# Editing an antibody Fv against LolA

The target was the outer membrane lipoprotein carrier protein LolA from *Ichthyobacterium seriolicida*.

Target sequence: MRFFCYLLLFTHLVFAQKRSSRAKELLDGVSKNIESFENITLNFRIQHISENFEKFESEGTIILKQNKYLLNFMESIQLFDGKKVYQIMDSEKEINISNHSHDNSSINPVNIFTLYKKGFETEMDIVQKVQKRLLQYIKLTPKKDINKEIDYILLAIEKEKIIPYKIIQINKNKSKTTIEITKFETNTELGKDTFSFDEKKYKDYFINRID

Starting Fv, numbered sequentially along each chain: VH: EVQLQQSGPELVKPGASVKMSCKASGYTFKSFLIHWVKQKPGQGLEWIGYIFLFYGEAKYNEKFKGKATLTSDKSSSTAYMELSSLTSEDSAVYYCARISHRFYWGQGTLVTVSA VL: DIVMTQSPATLSVTPGDRVSLSCRASQSLSDDNHWYRQKSHESPRLLIKYASTLESGIPSRFSGSGSGSDFTLSINSVEPEDVGVYYCQNLRTNPYTFGSGTKLEIK

Modelled complex:
Amino acid sequence: MRFFCYLLLFTHLVFAQKRSSRAKELLDGVSKNIESFENITLNFRIQHISENFEKFESEGTIILKQNKYLLNFMESIQLFDGKKVYQIMDSEKEINISNHSHDNSSINPVNIFTLYKKGFETEMDIVQKVQKRLLQYIKLTPKKDINKEIDYILLAIEKEKIIPYKIIQINKNKSKTTIEITKFETNTELGKDTFSFDEKKYKDYFINRID
Amino acid sequence: EVQLQQSGPELVKPGASVKMSCKASGYTFKSFLIHWVKQKPGQGLEWIGYIFLFYGEAKYNEKFKGKATLTSDKSSSTAYMELSSLTSEDSAVYYCARISHRFYWGQGTLVTVSA
Amino acid sequence: DIVMTQSPATLSVTPGDRVSLSCRASQSLSDDNHWYRQKSHESPRLLIKYASTLESGIPSRFSGSGSGSDFTLSINSVEPEDVGVYYCQNLRTNPYTFGSGTKLEIK
């Protein structure tokens, strides 16, 4: 009886370590695959449901190359040239300029490929078939002190292409943020100045310099 | 038809905290900065800080660090300010504002701190 | 912190007068100086942005001038509706301080 209980505990530990090891291996593969692309253009949907069940929904596009990005979201353009972030709001003739990227502690459109790399314990979760896609879920549980707001994150990986398909953040207050990739293109032809801020184009704009 | 609608007046006791709201409507507001400004009765304007509504990132006048806490709710396009450890010096009208090419000011929230 | 010094503190005038309100910054703002009028029991209203650009919907009798650290708001011919407190503001660097205000009164 006692030896049988120890065998059950031992087998549960081995399976838990195997799930964690496989999750890390898969995430390393995803990171390697994403980094292999010269550039990425994607469309996304975002949904946030507050603890009071109020819903925010939106969509946008992002072009990624190395550490640079061009985001079209919420009727504004956010450009990161590797050094500064420019948020351009044409309808208001307004630009916010900052020396660093915003918020990297919770999921948002600009960190969908980077948030999960650091500060989480990982384990394999369910497999789900959606139409013609097989999705492998990975559960990410924050290590202490990374973010007191997050309960866990579910990352859905499309198994055949080894790319992220969906990211779901569940908070301790039961609010929920979902980002779903609706189009994923790689290595498209980009203009030489795609990630460059052109001051001359915006000479009549109101500039907020925020450090 | 752009509006910044602030919560109603507050009567509070010394040592307590108060939280007020600023709801934006009429356009895509979530990418904007919301500024907060204090005005004591019969006195001038003091800049408290600002917040990015969508990202929740705030910057403060050093004078108000520890006194004011700025937060936001992206689902409802609402910015919040909480004032802590209230004293009679905190009795004022508090404005939220968008300060850009078009300047929009809320109607103000009166906070009265009284024993 | 940038200190915004306004003068005079109070200005009593007759309708039709030309007036000038002064604002001096303790450091250069380049042109990041903005002017507001606050009428009794109202929120502030922008008059001039970037030291000299008239806001849409503001009467042409208002004008702004200056750069660096010395700024002036001018009213070419004061009208009774111009009564209120006028504030200048630094939007160059945090904290985005306001001046102490100039109260404009009609005699």

Every structure and binding outcome here was predicted from modeled complexes, and none was measured.

## Heavy S31W and F54I

The first mutant, heavy S31W with F54I, was a poorer predicted binder than the starting design. In CDR-H1, S31 had hydrogen-bonded to target Q87, while F54 in CDR-H2 had rested against target F56, F73 and M74. The mutant could not be placed reliably, so we can only infer that tryptophan crowded a polar site, or that isoleucine fitted the greasy patch less well.

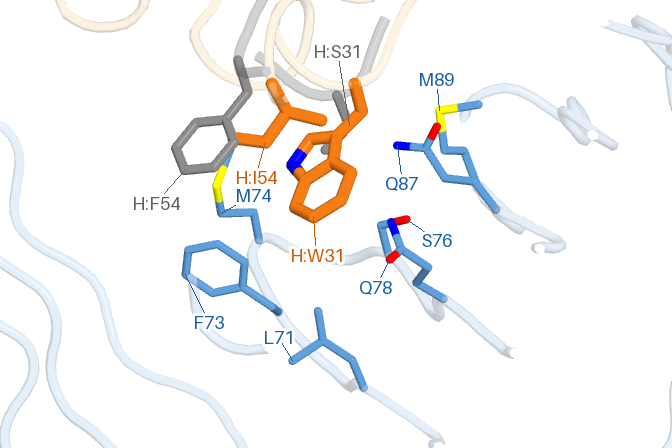
Heavy S31W and F54I near target F73, M74 and Q87, with old side chains gray, new ones orange and target residues blue. Only one of the repeated predictions is pictured each time, with dashes for its possible hydrogen bonds; a bond that most other predictions lack is treated as absent in the text.

## Heavy S31N and F52Y

Heavy S31N with F52Y brought a large predicted gain and became the parent sequence. N31 still bonded to target Q87, but also reached the M74 backbone, lay against M89 and bonded to N96 through its own backbone. In CDR-H2, Y52 kept phenylalanine's packing on target H102 and I210 and added a hydrogen bond to Q87. Both edits plausibly suited this partly polar surface, though their shares could not be separated.

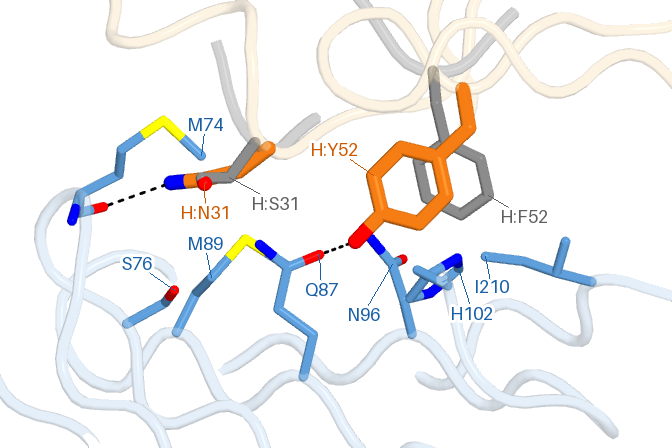
Heavy S31N and F52Y with target M74, Q87, N96, H102 and I210.

## Heavy Y52W and E57T

The calculation disfavored heavy Y52W with E57T. Tryptophan covered target Q87, N96 and H102 but made no bond to Q87. Nearby in CDR-H2, E57 had hydrogen-bonded to target H100 and H102, whereas the shorter threonine only grazed the loop. Heavy N31 also lost bonds, suggesting that extra bulk could not replace a polar network.

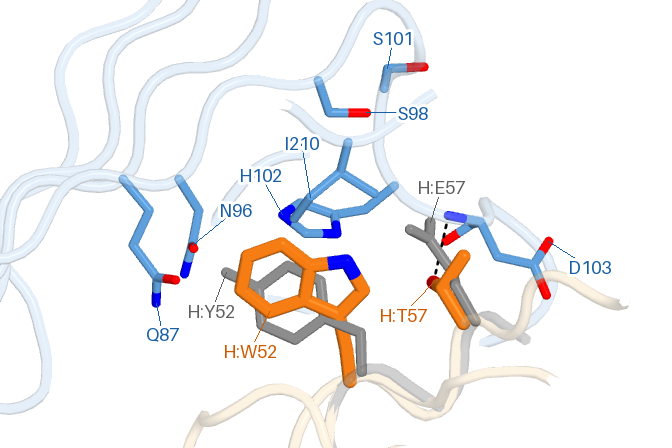
Heavy Y52W and E57T with target Q87, N96, H102 and D103.

## Heavy Y52F and E57Y

Pairing heavy Y52F with E57Y gave a predicted loss. Without the hydroxyl, position 52 gave up target Q87 and H102 and held only I210. Y57 leaned on target H102 and D103 without glutamate's hydrogen bonds. Either missing polar group could have been responsible.

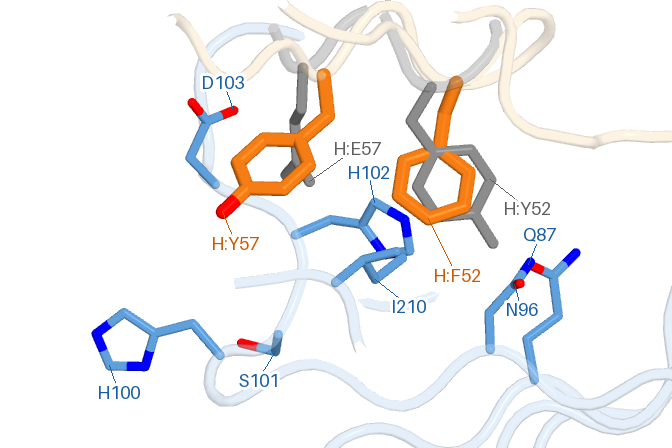
Heavy Y52F and E57Y with target Q87, H102, D103 and I210.

## Heavy F54N and S100N

The mutant carrying heavy F54N and S100N was predicted to bind far more weakly, and no dependable pose emerged. F54 had nestled among target F56, F73, M74 and P109, while S100 in CDR-H3 had hardly reached the target. A polar amide facing that hydrophobic patch seemed the likelier problem.

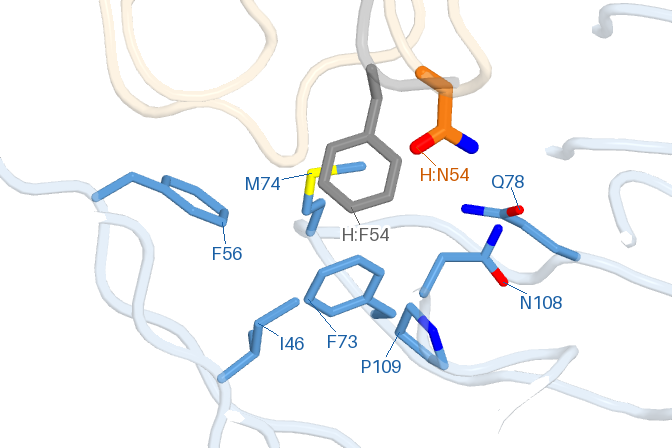
Heavy F54N, laid onto the parent's pose, near target F56, F73, M74 and P109.

## Heavy F32N and H101M

Heavy F32N with H101M left predicted binding about the same, and the parent sequence stayed. In CDR-H1, position 32 traded packing on target M89, E92 and E94 for a hydrogen bond to N96, while heavy N31 lost its own bond there. In CDR-H3, methionine took over histidine's contact with target F206. Gains and losses may have canceled.

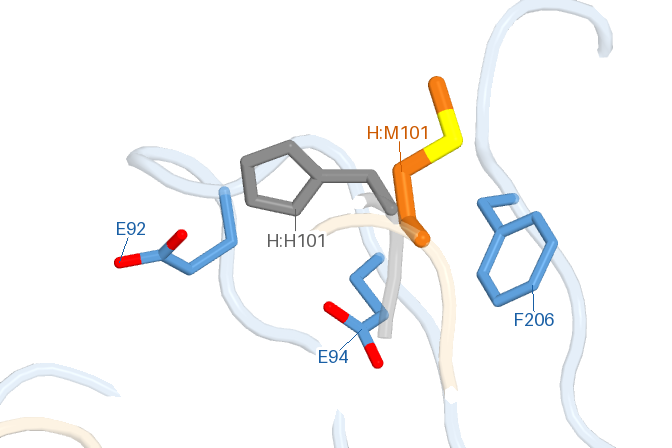
Heavy H101M with target E92, E94 and F206.

## Heavy F54A and S100G

Heavy F54A with S100G made a poorer predicted binder. Alanine kept no lasting contact with the patch that phenylalanine had filled, and glycine, like serine, only skimmed the target. The pose shifted, and heavy N31 left target M74. Although the heavy H101 backbone gained a bond to target E94, this apparently could not make up for the ring.

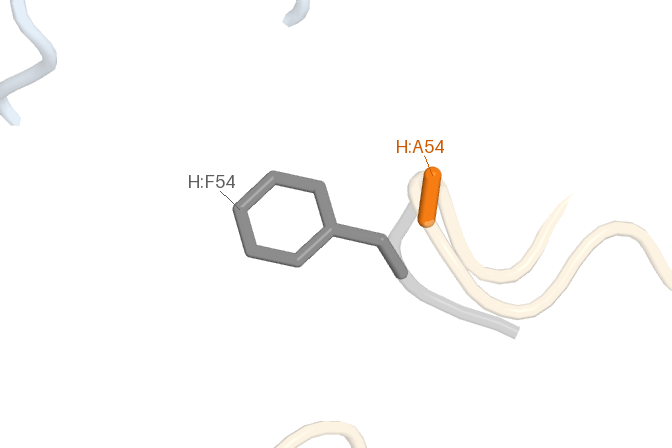
Heavy F54A, with the old binder laid onto the new pose and no target residue close enough to draw.

## Heavy Y52D and Y55H

A large predicted loss followed heavy Y52D and Y55H. These CDR-H2 tyrosines had hydrogen-bonded to target Q87 and Q78, respectively, and both had touched H102. The modeled pose was too uncertain to interpret, but shorter side chains may have lacked the reach to bond and pack at once.

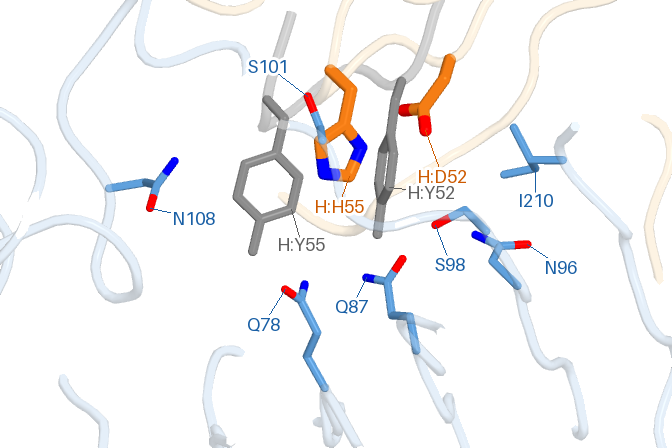
Heavy Y52D and Y55H near target Q78, Q87, N108 and I210.

## Heavy F32L and Y55K

Heavy F32L with Y55K was strongly disfavored by the calculation, again without a trustworthy pose. The edits removed the rings that had lain against target M89, E92 and E94 and against target H102 and N108. Since position 32 had already tolerated asparagine in another pairing, the charged, flexible lysine was the more natural suspect.

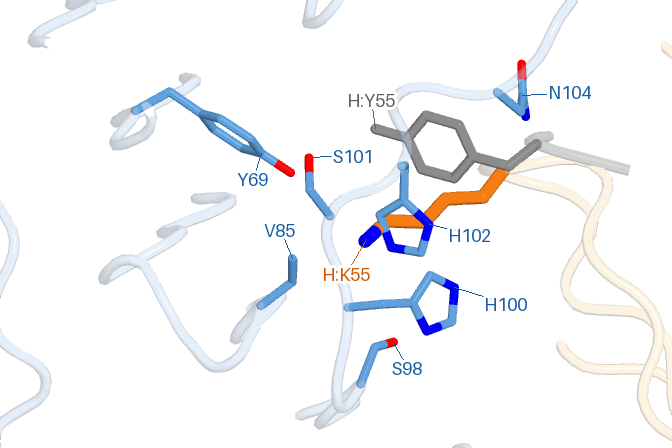
Heavy Y55K, laid onto the parent's pose, near target Y69, V85, H100 and H102.

## Heavy Y55T and H101Y

With heavy Y55T and H101Y, the Fv was predicted to bind more weakly. Threonine lost tyrosine's hold on target Q78, H102 and N108, and Y101 merely brushed target E92, K93 and F206. The binder shifted, drawing heavy Y52 off target H102. Neither new side chain seemed to replace what was lost.

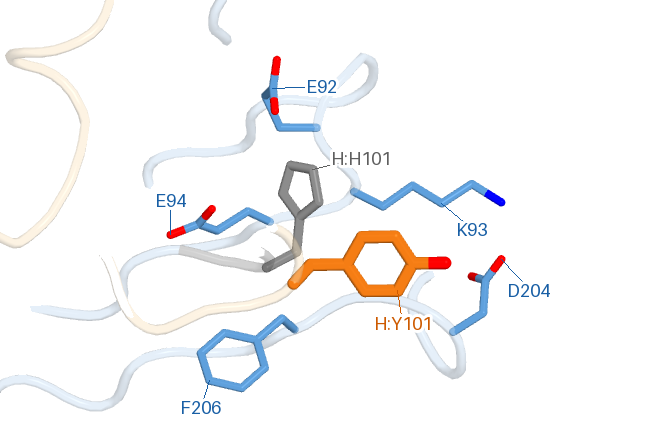
Heavy H101Y with target E92, K93 and F206.

## Heavy Y52F and light R92S

The calculation disfavored heavy Y52F combined with light R92S. Light position 92, in CDR-L3, had no steady contact before or after. Heavy F52 again held only target I210, and heavy N31 lost its bonds to target M74, Q87 and N96. This pointed to the tyrosine hydroxyl as a support for the neighboring network, although an indirect light-chain effect remained possible.

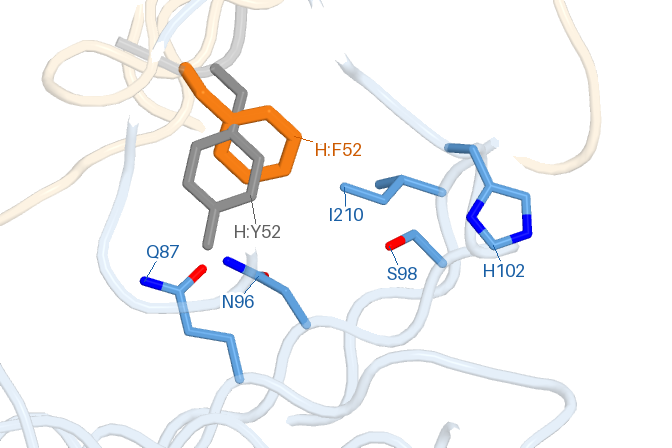
Heavy Y52F with target Q87, N96, H102 and I210.

## Heavy S100Y and light Y50H

Predicted binding was essentially unchanged by heavy S100Y with light Y50H, so neither edit was kept. Heavy Y100 found little to touch despite its size. In CDR-L2, histidine preserved the packing on target F206 but dropped tyrosine's bond to the I207 backbone. New bonds from heavy H101 to target E94 and from light Y96 to target D211 may have compensated.

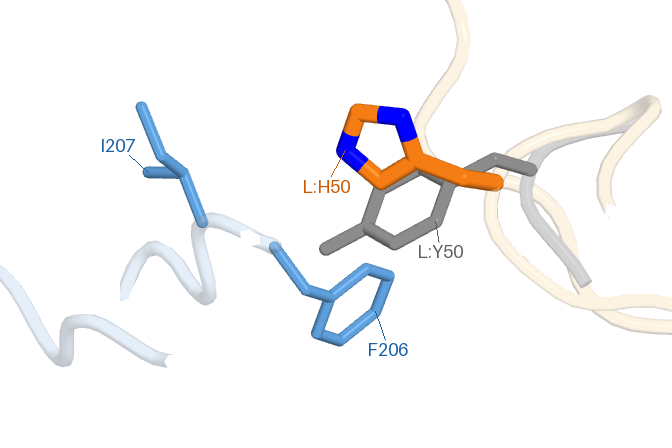
Light Y50H with target F206 and I207.

## Heavy Y55I and H101S

Heavy Y55I with H101S came out level with the parent sequence in the calculation and was not adopted. Isoleucine gave up the bond to target Q78 and settled against target H100 as the pose moved. Serine left target F206 and hydrogen-bonded to E94 and the E92 backbone. Losing Y55 was therefore tolerable here, perhaps because a small donor suited those acidic residues.

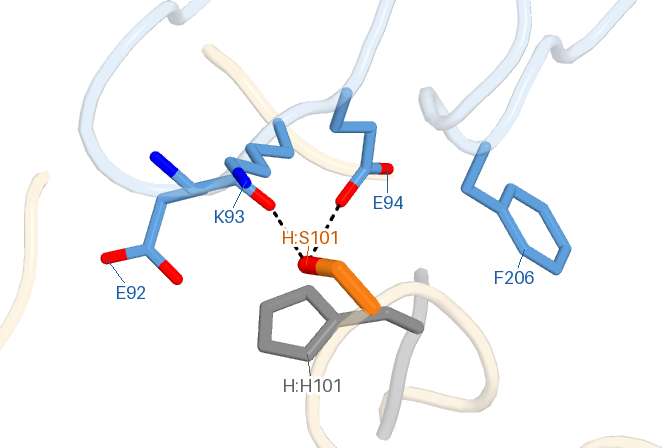
Heavy H101S with target E92, K93, E94 and F206.

## Heavy I99L and S100G

The CDR-H3 mutant heavy I99L with S100G was predicted to bind more tightly and became the parent sequence. Direct contacts did not explain this: leucine touched target F206 less than isoleucine had, and glycine remained peripheral. However, the heavy H101 backbone bonded to target E94, and heavy F54 moved from target M74 toward Q78. A more flexible loop might have seated better, with the F54 ring present this time.

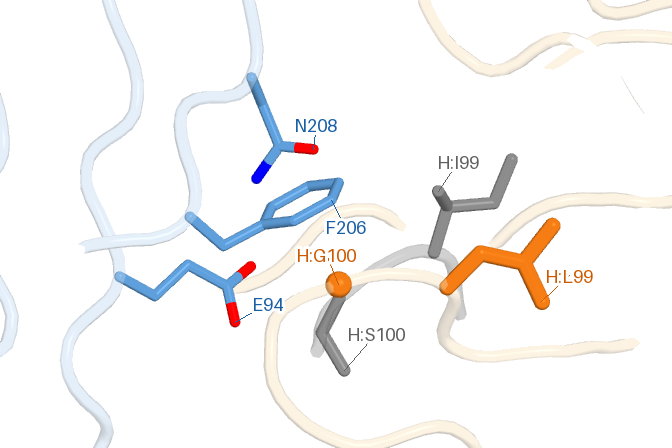
Heavy I99L and S100G with target E94, F206 and N208.

## Heavy F54N and E57T

Heavy F54N with E57T produced a much poorer predicted binder. Asparagine made only glancing contacts where phenylalanine had packed against target F73 and Q78, and threonine lost glutamate's bond to target H102. Heavy N31 lost its bonds to target M74 and Q87 too. A new salt bridge from heavy K74 to target D103 apparently offered little compensation.

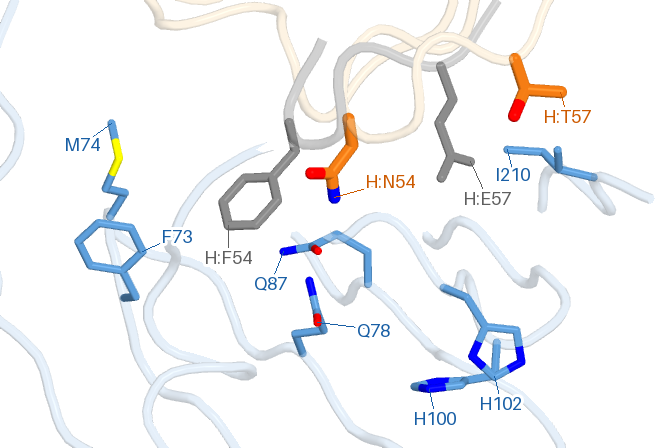
Heavy F54N and E57T with target F73, Q78, H102 and I210.

## Heavy R98G and G100K

Making heavy R98G and G100K together caused a large predicted loss. At the base of CDR-H3, arginine had formed salt bridges with target E92 and E94, and glycine offered nothing in their place. In the shifted pose, lysine bonded to the target R209 backbone instead. Positive charge evidently needed to sit where it could reach the acids, though the lysine may have done harm of its own.

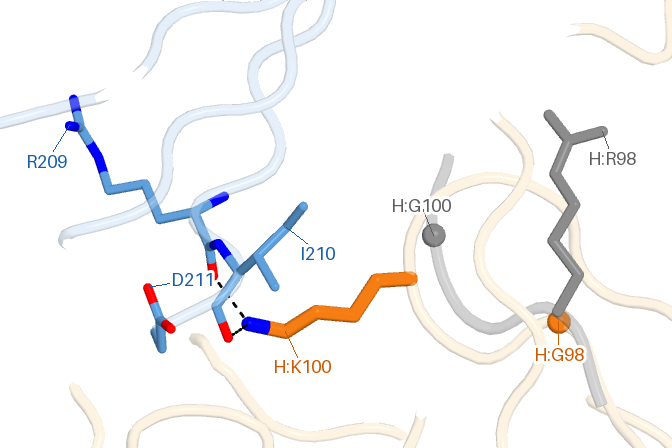
Heavy R98G and G100K, with the old binder laid onto the new pose, near target R209, I210 and D211.

## Heavy K30T and light L91F

The calculation favored heavy K30T with light L91F, and both edits were kept. In CDR-H1, threonine eased away from target M74, which heavy T28 now contacted. In CDR-L3, phenylalanine packed against target F206, which leucine had scarcely reached, and heavy F103 joined it. This aromatic cluster was a plausible source of the gain, but neither edit was tried alone.

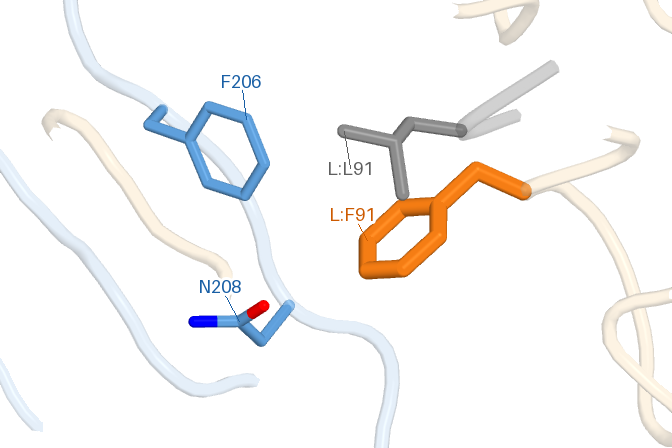
Light L91F with target F206 and N208.

## What LolA wanted from a binder

The best design carried heavy K30T, S31N, F52Y, I99L and S100G with light L91F, and was predicted to bind far more tightly than the starting Fv.

Final sequence: VH: EVQLQQSGPELVKPGASVKMSCKASGYTFTNFLIHWVKQKPGQGLEWIGYIYLFYGEAKYNEKFKGKATLTSDKSSSTAYMELSSLTSEDSAVYYCARLGHRFYWGQGTLVTVSA VL: DIVMTQSPATLSVTPGDRVSLSCRASQSLSDDNHWYRQKSHESPRLLIKYASTLESGIPSRFSGSGSGSDFTLSINSVEPEDVGVYYCQNFRTNPYTFGSGTKLEIK

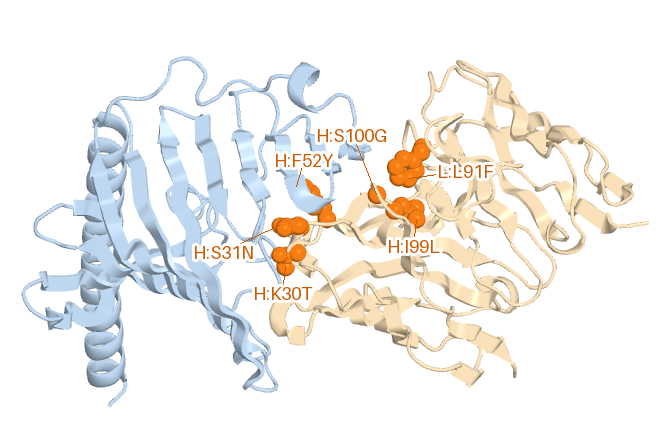
The final complex, with the target pale blue, the binder pale orange and side chains that differ from the start as orange spheres.

The predictions favored hydrogen bonding around target Q87, supplied by a compact amide at heavy 31 and a tyrosine at heavy 52. Beside these, they favored phenylalanine at heavy 54 against target F73 and P109, and glutamate at heavy 57 toward target H102. Tyrosine was the safest choice at heavy 55, facing target Q78, though one pairing did without it.

Elsewhere, the calculation favored arginine at heavy 98 near target E92 and E94, and aromatic rings around target F206 from light 50, light 91 and heavy 103. Heavy 32, 100 and 101 appeared more adaptable, depending on the accompanying edit.

Every mutant that replaced heavy Y52, F54, E57 or R98 was disfavored. Because all edits came in pairs, individual blame remained an inference, but the predictions argued against removing that hydroxyl, that ring or either charge.